A binder for this site had to meet two chemical demands at once. Hydrophobic side chains on the target's helices and strands needed nonpolar cover, while the charged groups around them needed either polar partners or continued access to water.

The target was a DUF6894 domain-containing protein from Belnapia, possibly a single domain of it: MPRFFLHVRTDEDLISDPEGSELPDLISAQNEALVGLRQLVADSIRGSRIPVVQQIEIADEVGQILATVRFQDALQSLEADYRR

The starting binder was a nanobody: QVQLQESGGGLVMTGGSLRLSCAVSGRLSSRSALAWFRQAPGKEREFVSGMLLRFAIPYSADSVKDRFTISRDKTKNTVYLQMNSLKPEDTAVYYCAAARVGLFSTIDDPEDVDYWGQGTQVTVSS

This is the structural model for those sequences.
């Protein structure tokens, strides 16, 4: 199973994922990133003080960036679920 | 199996500082948070400060974020709570807590905690 690294881009820096996740494909890694960013939205509503995260940059084991999932994508996903 | 052991509590004057330690025995998942809670007499246990362990991201309650700092020494498998500018209302038993979390979900509700330490008393006198 391939390993994907979900690096966290904030407004100040890039926080590297030291472990990565074993996931079947890139779509699965993008979904993990989206779920994570939706959790961040939920935690900010409850008053948690996690730093501002702009996006997750998904890399392979050699550090090549394969995809980016933005905070805005999570907001749009949550708005779509809410209106249903 | 995970065990949490707090230390560093004691008596301190208003305006003083203390550093609490939480030593972790065993292995916490990288998808874990480690957090400090406190309980004053006659009150419920409340969240103070925590850390998402995978990315070492701290998060704190608004009431303490300007005065308390959480940090980690991975080589000693220990998390610290630095408490500055202490006030009498900070008097409580402080508990170390850990739980499995999502990528960016936190533990700030005692009901979500998987492991508790036994607590360490902090007393702030005027």
């Amino acid at each position: 199973m391939p390993r994907f690294f979900l690096h966290v881009r904030t407004d100040e820096d890039l926080i590297s994922d030291p472990e990565g996740s074993e996931l079947p494909d890139l779509i699965s890694a993008q979904n993990e990133a989206l779920v994570g960013l939706r959790q961040l939205v939920a935690d900010s509503i409850r008053g948690s003080r996690i730093p501002v995260v702009q996006q997750i940059e998904i890399a392979d084991e050699v550090g090549q960036i394969l995809a980016t999932v933005r905070f805005q994508d999570a907001l749009q996903s949550l708005e779509a679920d809410y209106r249903r | 199996q995970v065990q949490l052991q707090e230390s560093g509590g004691g008596l301190v004057m208003t305006g003083g500082s203390l550093r609490l330690s939480c030593a972790v025995s065993g292995r916490l998942s990288s998808r874990s948070a480690l957090a400090w809670f406190r309980q004053a007499p006659g009150k419920e246990r409340e969240f103070v400060s925590g850390m998402l362990l995978r990315f070492a991201i701290p998060y704190s309650a608004d009431s303490v974020k300007d005065r308390f700092t959480i940090s980690r020494d991975k080589t000693k498998n220990t998390v610290y709570l630095q408490m500055n500018s202490l006030k009498p209302e900070d008097t409580a038993v402080y508990y170390c807590a850990a739980a499995r979390v999502g990528l960016f979900s936190t533990i700030d509700d005692p009901e979500d905690v998987d492991y508790w330490g036994q607590g360490t008393q902090v007393t702030v006198s005027s």

Every structure and outcome described here was computed, and none was measured. Residues are numbered sequentially along each chain, without an antibody numbering scheme. Each step mutated the working design, the best binder found up to that point, and was compared with it.

## Step 1: Positions 58 and 104

Pro58Ser + Phe104Leu was predicted to impair engagement severely. In CDR3, Phe104 had rested against the target's Val8, Gly36, Leu40 and Ile56, whereas Pro58 in CDR2 only grazed the target. The variant could not be placed reliably. Losing the ring was a plausible cause, though the mutations were not separated.

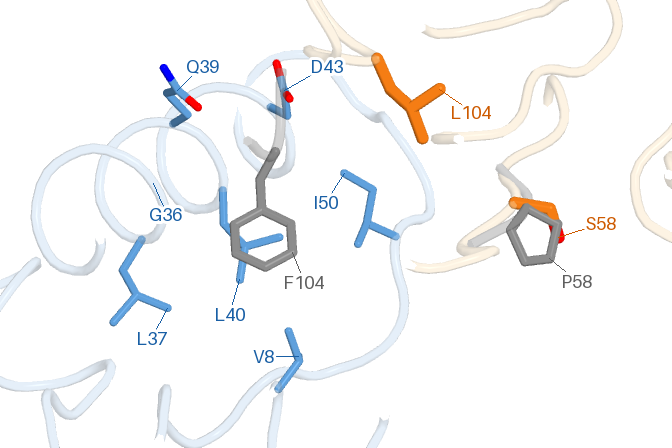
Pro58Ser + Phe104Leu laid onto the earlier pose near target Val8, Gly36 and Leu40, with old side chains gray, new ones orange and target residues blue. Throughout, dashed lines are the polar contacts of just the one model drawn; the text goes by what most predictions agree on, which may be fewer bonds.

## Step 2: Positions 52 and 109

With Leu52Asn + Asp109Trp, the modelled binder held the target more firmly, and became the working design. Asp109 in CDR3 had lacked a steady partner, but tryptophan lay against the target's Arg46, a pairing that can support cation–π attraction. In CDR2, Asn52 gave up leucine's marginal contact with target Ile50. The gain belonged to the pair.

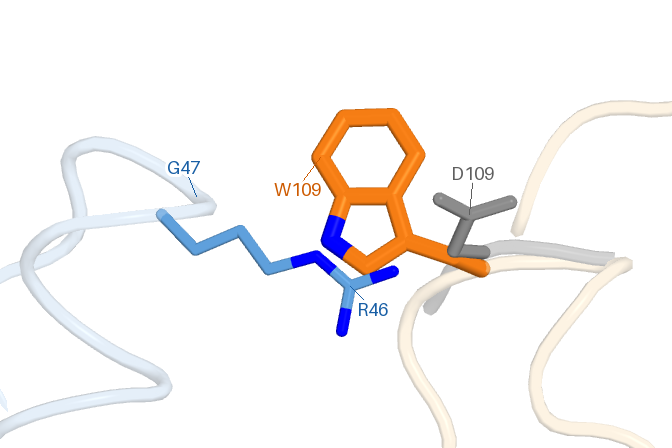
Asp109Trp beside target Arg46 and Gly47, with the old binder laid onto the new pose.

## Step 3: Position 55

The complex bearing Phe55Leu was predicted to be far looser. This CDR2 ring had touched the target's Val8 and Asp17, and leucine retained only Asp17. The binder's Ser30 also lost its hydrogen bond to target Glu19. Hydrophobicity alone apparently could not replace a broad, flat ring.

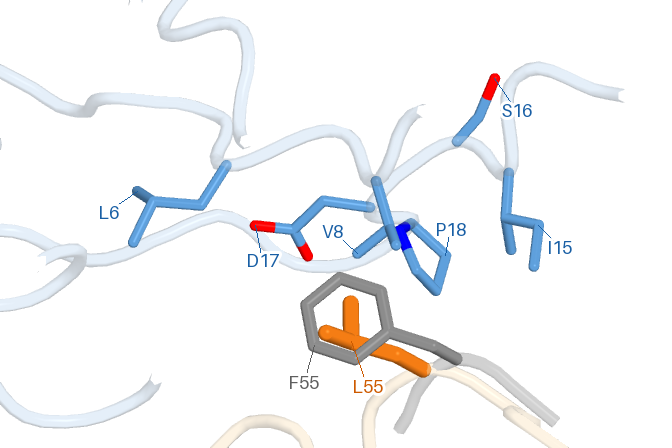
Phe55Leu near target Val8, Ile15 and Asp17.

## Step 4: Position 58

The binder with Pro58Ala was computed to outbind the working design, and replaced it. Neither residue touched the target steadily, but the neighboring Ile57 regained a contact with target Ile15. Removing proline's backbone constraint may have let CDR2 settle more comfortably.

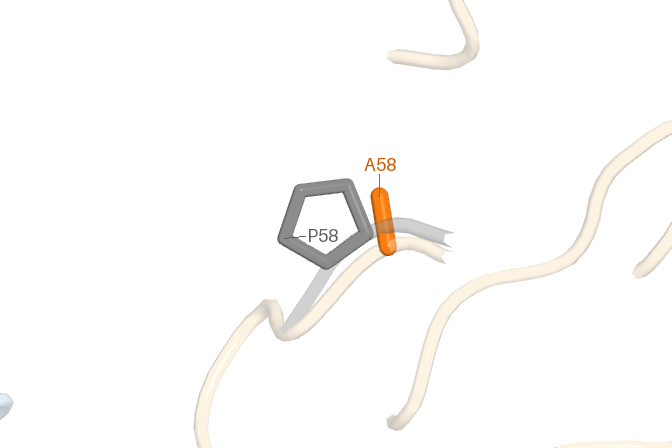
Pro58Ala, with no target residue close enough to be drawn.

## Step 5: Position 55

Phe55Ile was expected to lower affinity. Phenylalanine now reached the target's Val8, Ile15 and Asp17; isoleucine missed Ile15, and the binder's Ser30 and Arg54 lost contact with target Glu19. The branched chain probably covered this strand surface less fully.

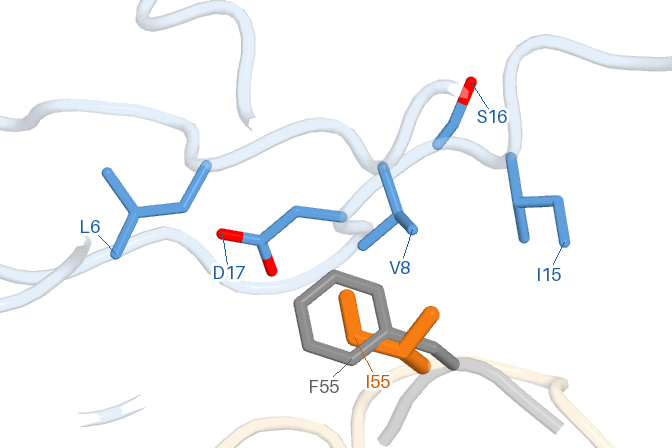
Phe55Ile near target Val8, Ile15 and Asp17.

## Step 6: Positions 55 and 104

Phe55Met + Phe104Tyr gave a looser predicted binder. Methionine kept only the contact with target Asp17. Tyrosine held the target's Val8, Gly36 and Ile56 but lost Ala33 and Leu37, perhaps because its hydroxyl suited this nonpolar pocket poorly. Either mutation could have been responsible.

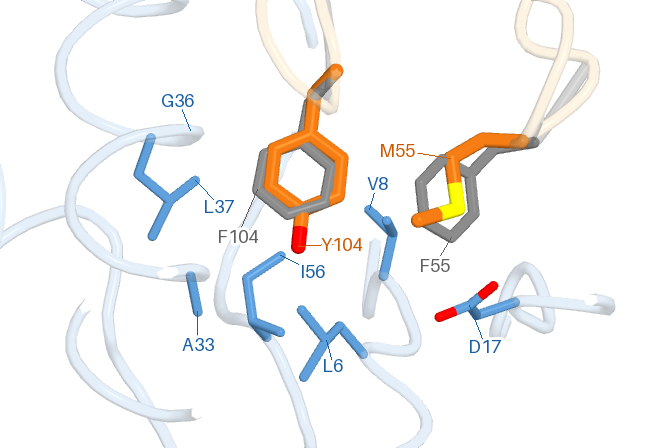
Phe55Met + Phe104Tyr among target Val8, Asp17, Ala33, Leu37 and Ile56.

## Step 7: Position 55

Taking on Phe55Lys was predicted to weaken engagement greatly. No dependable binding arrangement emerged. Although lysine might have paired with the target's Asp17, it was presumably a poor cover for the nonpolar Val8 and Ile15.

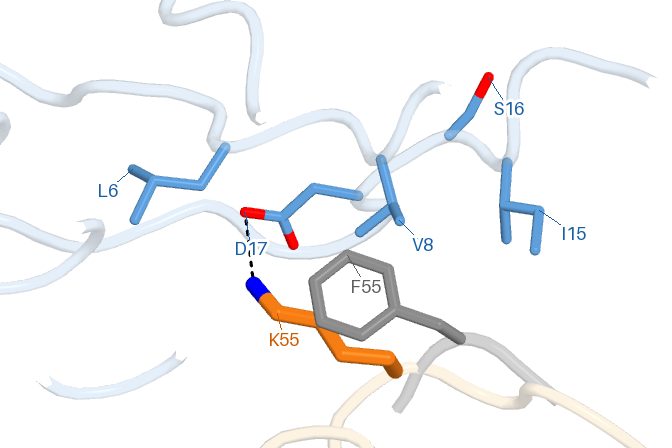
Phe55Lys near target Val8, Ile15 and Asp17.

## Step 8: Positions 54 and 102

With Arg54Gly + Gly102Asn, the predicted hold on the target was far weaker. Arg54 in CDR2 had formed a salt bridge with the target's Asp17 and hydrogen bonds to Ser21 and the Gly20 backbone. Glycine could supply none of these, and the variant's position became uncertain. Replacing Gly102, which had brushed target Gln39 from CDR3, may also have contributed.

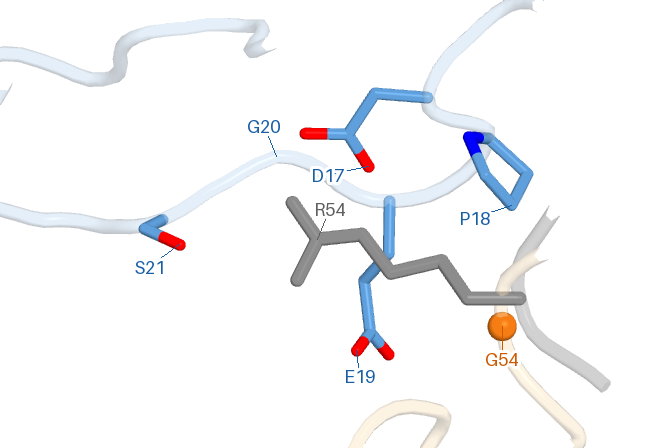
Arg54Gly beside the target loop from Asp17 to Ser21.

## Step 9: Position 31

The complex bearing Arg31Ser was computed to be looser. Arginine had reached from CDR1 to form a salt bridge with the target's Glu32. Serine, short and uncharged, found no lasting partner, which suggested that the ion pair was useful.

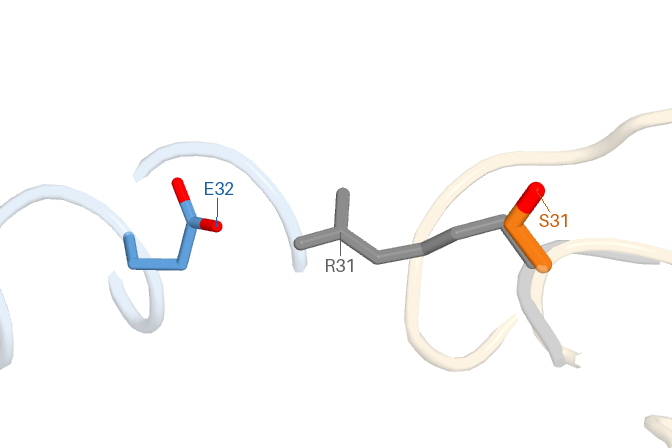
Arg31Ser opposite target Glu32.

## Step 10: Positions 30 and 55

The binder with Ser30Asn + Phe55Ile underperformed the working design in the prediction. Asparagine preserved the CDR1 hydrogen bond to target Glu19, but isoleucine lost the target's Val8 and Ile15. A new salt bridge from the binder's Lys74 to Glu19 did not compensate.

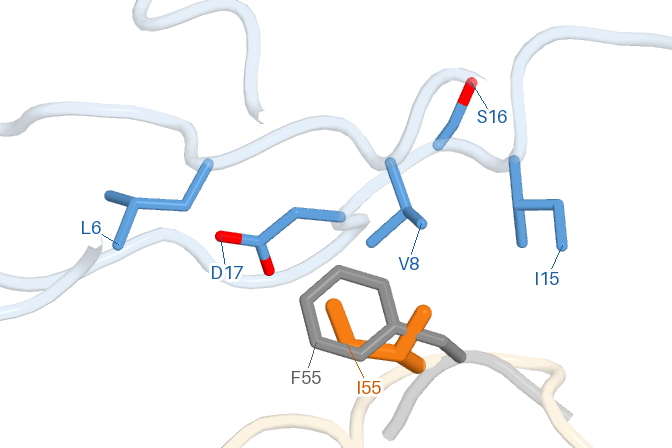
Phe55Ile near target Val8, Ile15 and Asp17.

## Step 11: Positions 53 and 108

Leu53Ala + Asp108Phe was expected to raise affinity, and both mutations were carried forward. Asp108 in CDR3 had paired with the target's Arg49 but also sat near the like-charged Asp43. Neither new residue made a steady target contact, nor had Leu53 in CDR2. Relief of repulsion may have outweighed the lost salt bridge, although Ala53 could also have helped indirectly.

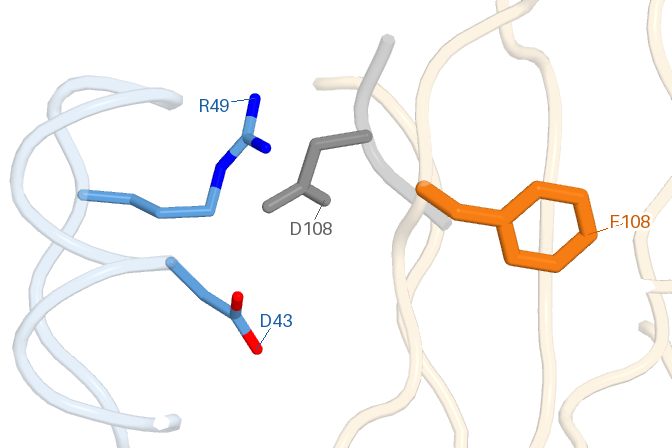
Asp108Phe near target Asp43 and Arg49.

## Step 12: Position 106

Thr106Leu produced a looser binder in the model. Neither side chain at this CDR3 position engaged the target consistently, so the contacts left the loss unexplained.

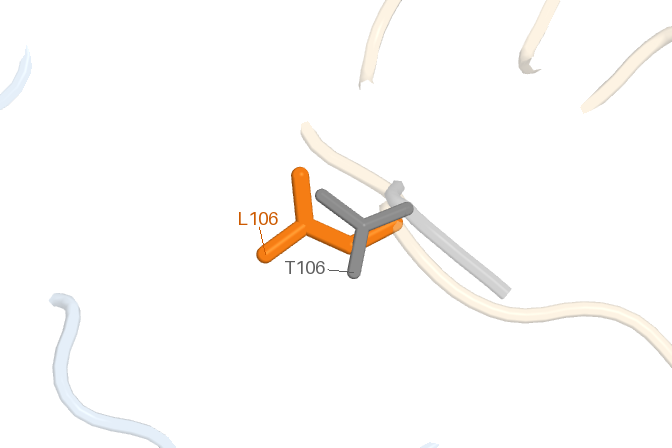
Thr106Leu, with no target residue close enough to be drawn.

## Step 13: Positions 55 and 111

Phe55Thr + Glu111Phe was predicted to impair engagement severely. It removed both the ring against target Val8 and Asp17 and a CDR3 salt bridge to target Arg46. No credible placement remained, and the blame could not be divided.

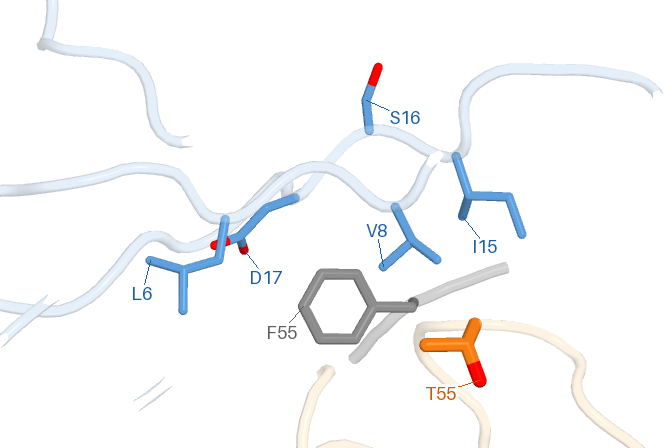
Phe55Thr near target Val8, Ile15 and Asp17.

## Step 14: Position 104

With Phe104Asn, the modelled binder held the target far less firmly. Phenylalanine had occupied the pocket formed by the target's Val8, Ala33, Gly36, Leu37 and Ile56. Asparagine lay against target Arg46 instead, and the binder shifted. This single mutation suggested that the ring anchored the interface.

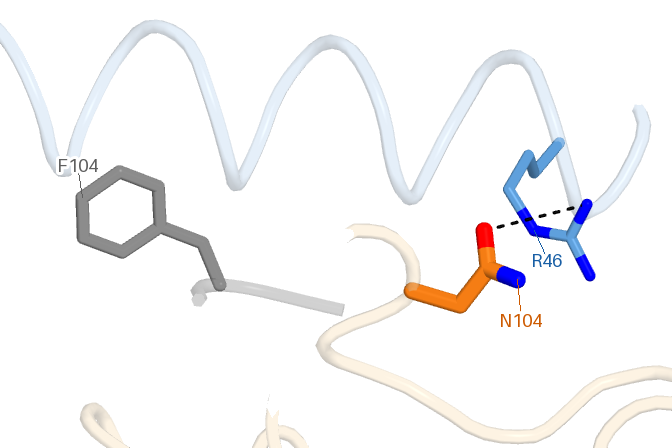
Phe104Asn beside target Arg46, with the old binder laid onto the new pose.

## Step 15: Positions 55 and 111

The complex bearing Phe55Leu + Glu111Leu was predicted to be much looser. Leu55 still touched the target's Val8 and Asp17, while Leu111 gave up the salt bridge to Arg46. Since Phe55Leu alone had already been costly, the worth of that bridge remained unclear.

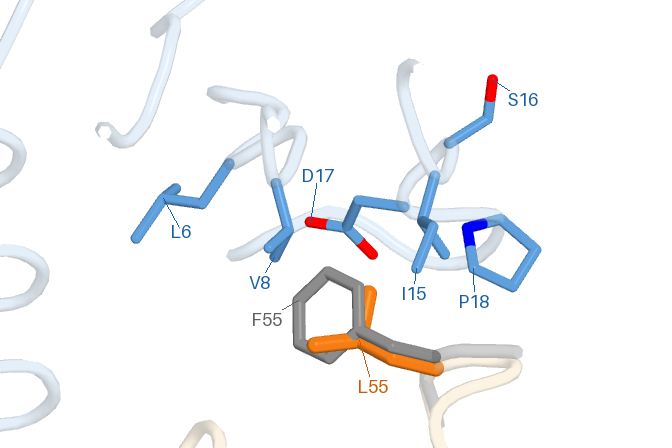
Phe55Leu near target Val8, Ile15 and Asp17.

## Step 16: Positions 31 and 55

The binder with Arg31Phe + Phe55Gln fell far short of the working design in predicted binding. Phe31 could not form the salt bridge to target Glu32, and Gln55 lost target Val8 and Asp17. Each position had apparently received chemistry unsuited to the surface facing it.

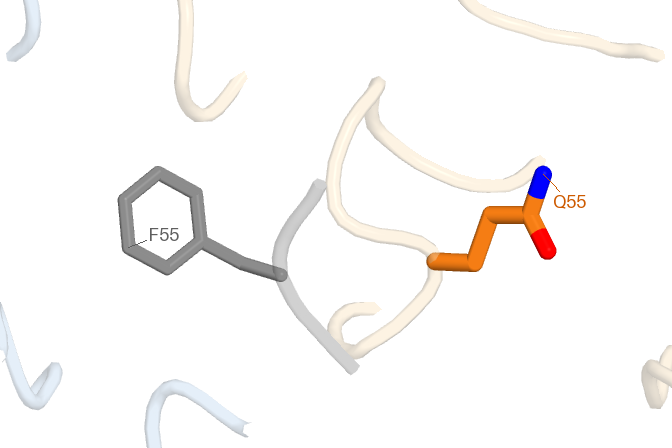
Phe55Gln, with the old binder laid onto the new pose and no target residue close enough to be drawn.

## Step 17: Position 109

Trp109Phe was expected to lower affinity. Both rings lay against the target's Arg46, so the difference probably came from the quality of that contact. Tryptophan's larger, more electron-rich face generally makes a better partner for arginine.

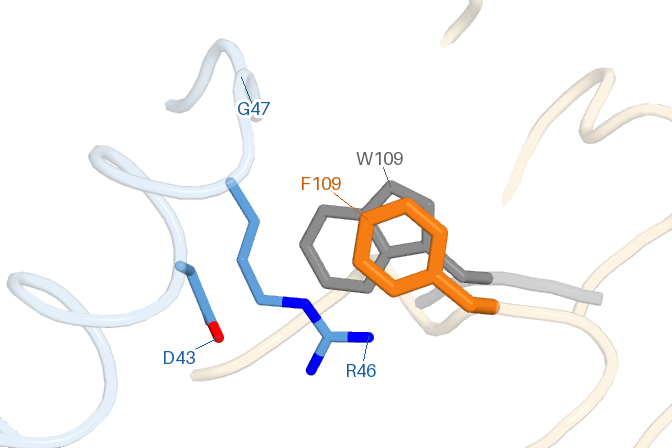
Trp109Phe near target Asp43, Arg46 and Gly47.

## Step 18: Positions 54 and 104

Arg54Leu + Phe104Ser gave a far looser predicted binder. Leucine could not reproduce arginine's bonds to the target's Asp17 and Ser21, and serine was too small and polar to fill the pocket. With both changed, the binder could not be positioned with confidence.

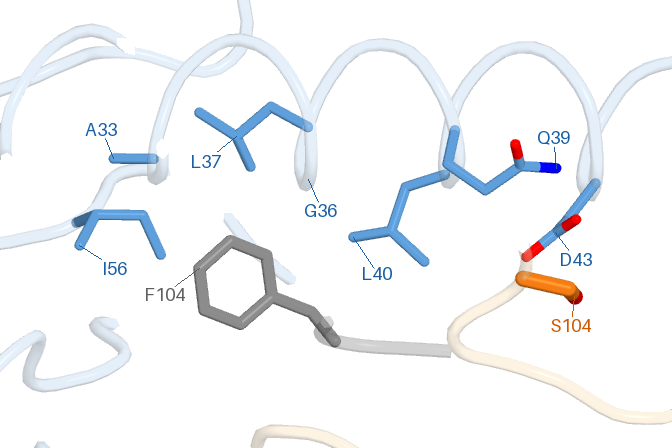
Phe104Ser laid onto the earlier pose near target Ala33, Gly36, Leu37 and Ile56.

## Step 19: Position 103

Taking on Leu103Gly was predicted to impair engagement greatly. This CDR3 leucine had only skimmed the target's Leu6, Glu32 and Gly36, yet without it the binder shifted. Such light contacts hardly explained the loss; glycine may have made the loop carrying Phe104 too flexible.

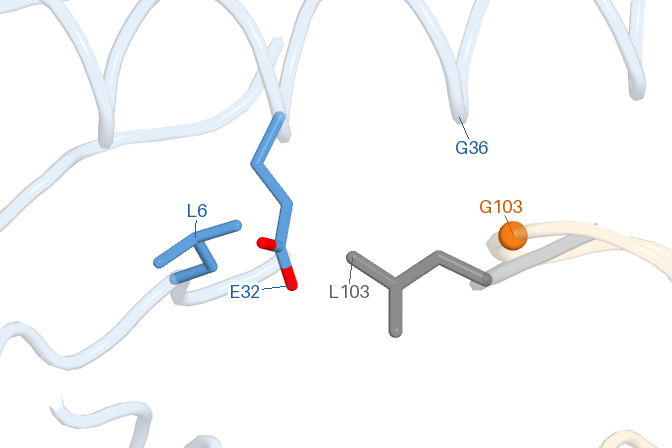
Leu103Gly near target Leu6, Glu32 and Gly36.

## What the predictions favored

The best design came from step 11 and carried Leu52Asn + Leu53Ala + Pro58Ala + Asp108Phe + Asp109Trp. Its interface was modelled with confidence, and its predicted binding far exceeded that of the starting nanobody.

Its sequence was: QVQLQESGGGLVMTGGSLRLSCAVSGRLSSRSALAWFRQAPGKEREFVSGMNARFAIAYSADSVKDRFTISRDKTKNTVYLQMNSLKPEDTAVYYCAAARVGLFSTIFWPEDVDYWGQGTQVTVSS

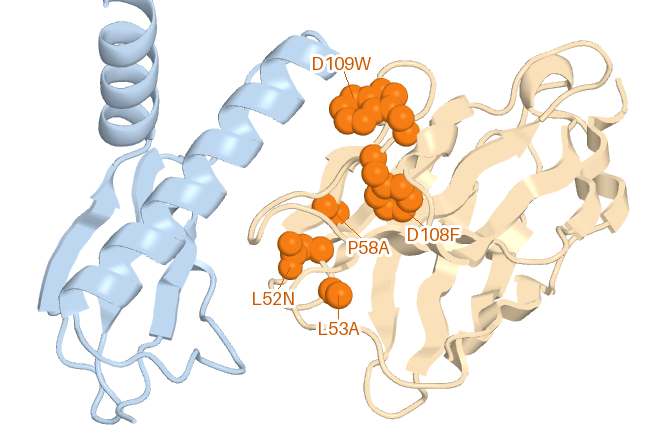
The whole final complex, with the target pale blue, the binder pale orange and side chains that differ from the start as orange spheres.

The predictions favored phenylalanine at binder position 104, in the target's pocket between helix and strands, and at 55, against target Val8 and Asp17. Every variant replacing either ring fared worse. They also favored Arg31 opposite target Glu32, tryptophan at 109 against target Arg46, leucine over glycine at 103 and alanine over proline at 58.

The binder's Arg54, bonded to the target's Asp17 loop, and Glu111, paired with target Arg46, appeared worth keeping, although neither was mutated alone. Its Asp112 also paired with Arg46, while Tyr59 and Ser105 hydrogen-bonded to target Arg49 and Asp43, respectively.

The changes to avoid were smaller or polar replacements for the central rings, loss of the arginines facing acidic target residues, leucine at 106 and, more tentatively, a negative charge beside the target's Asp43.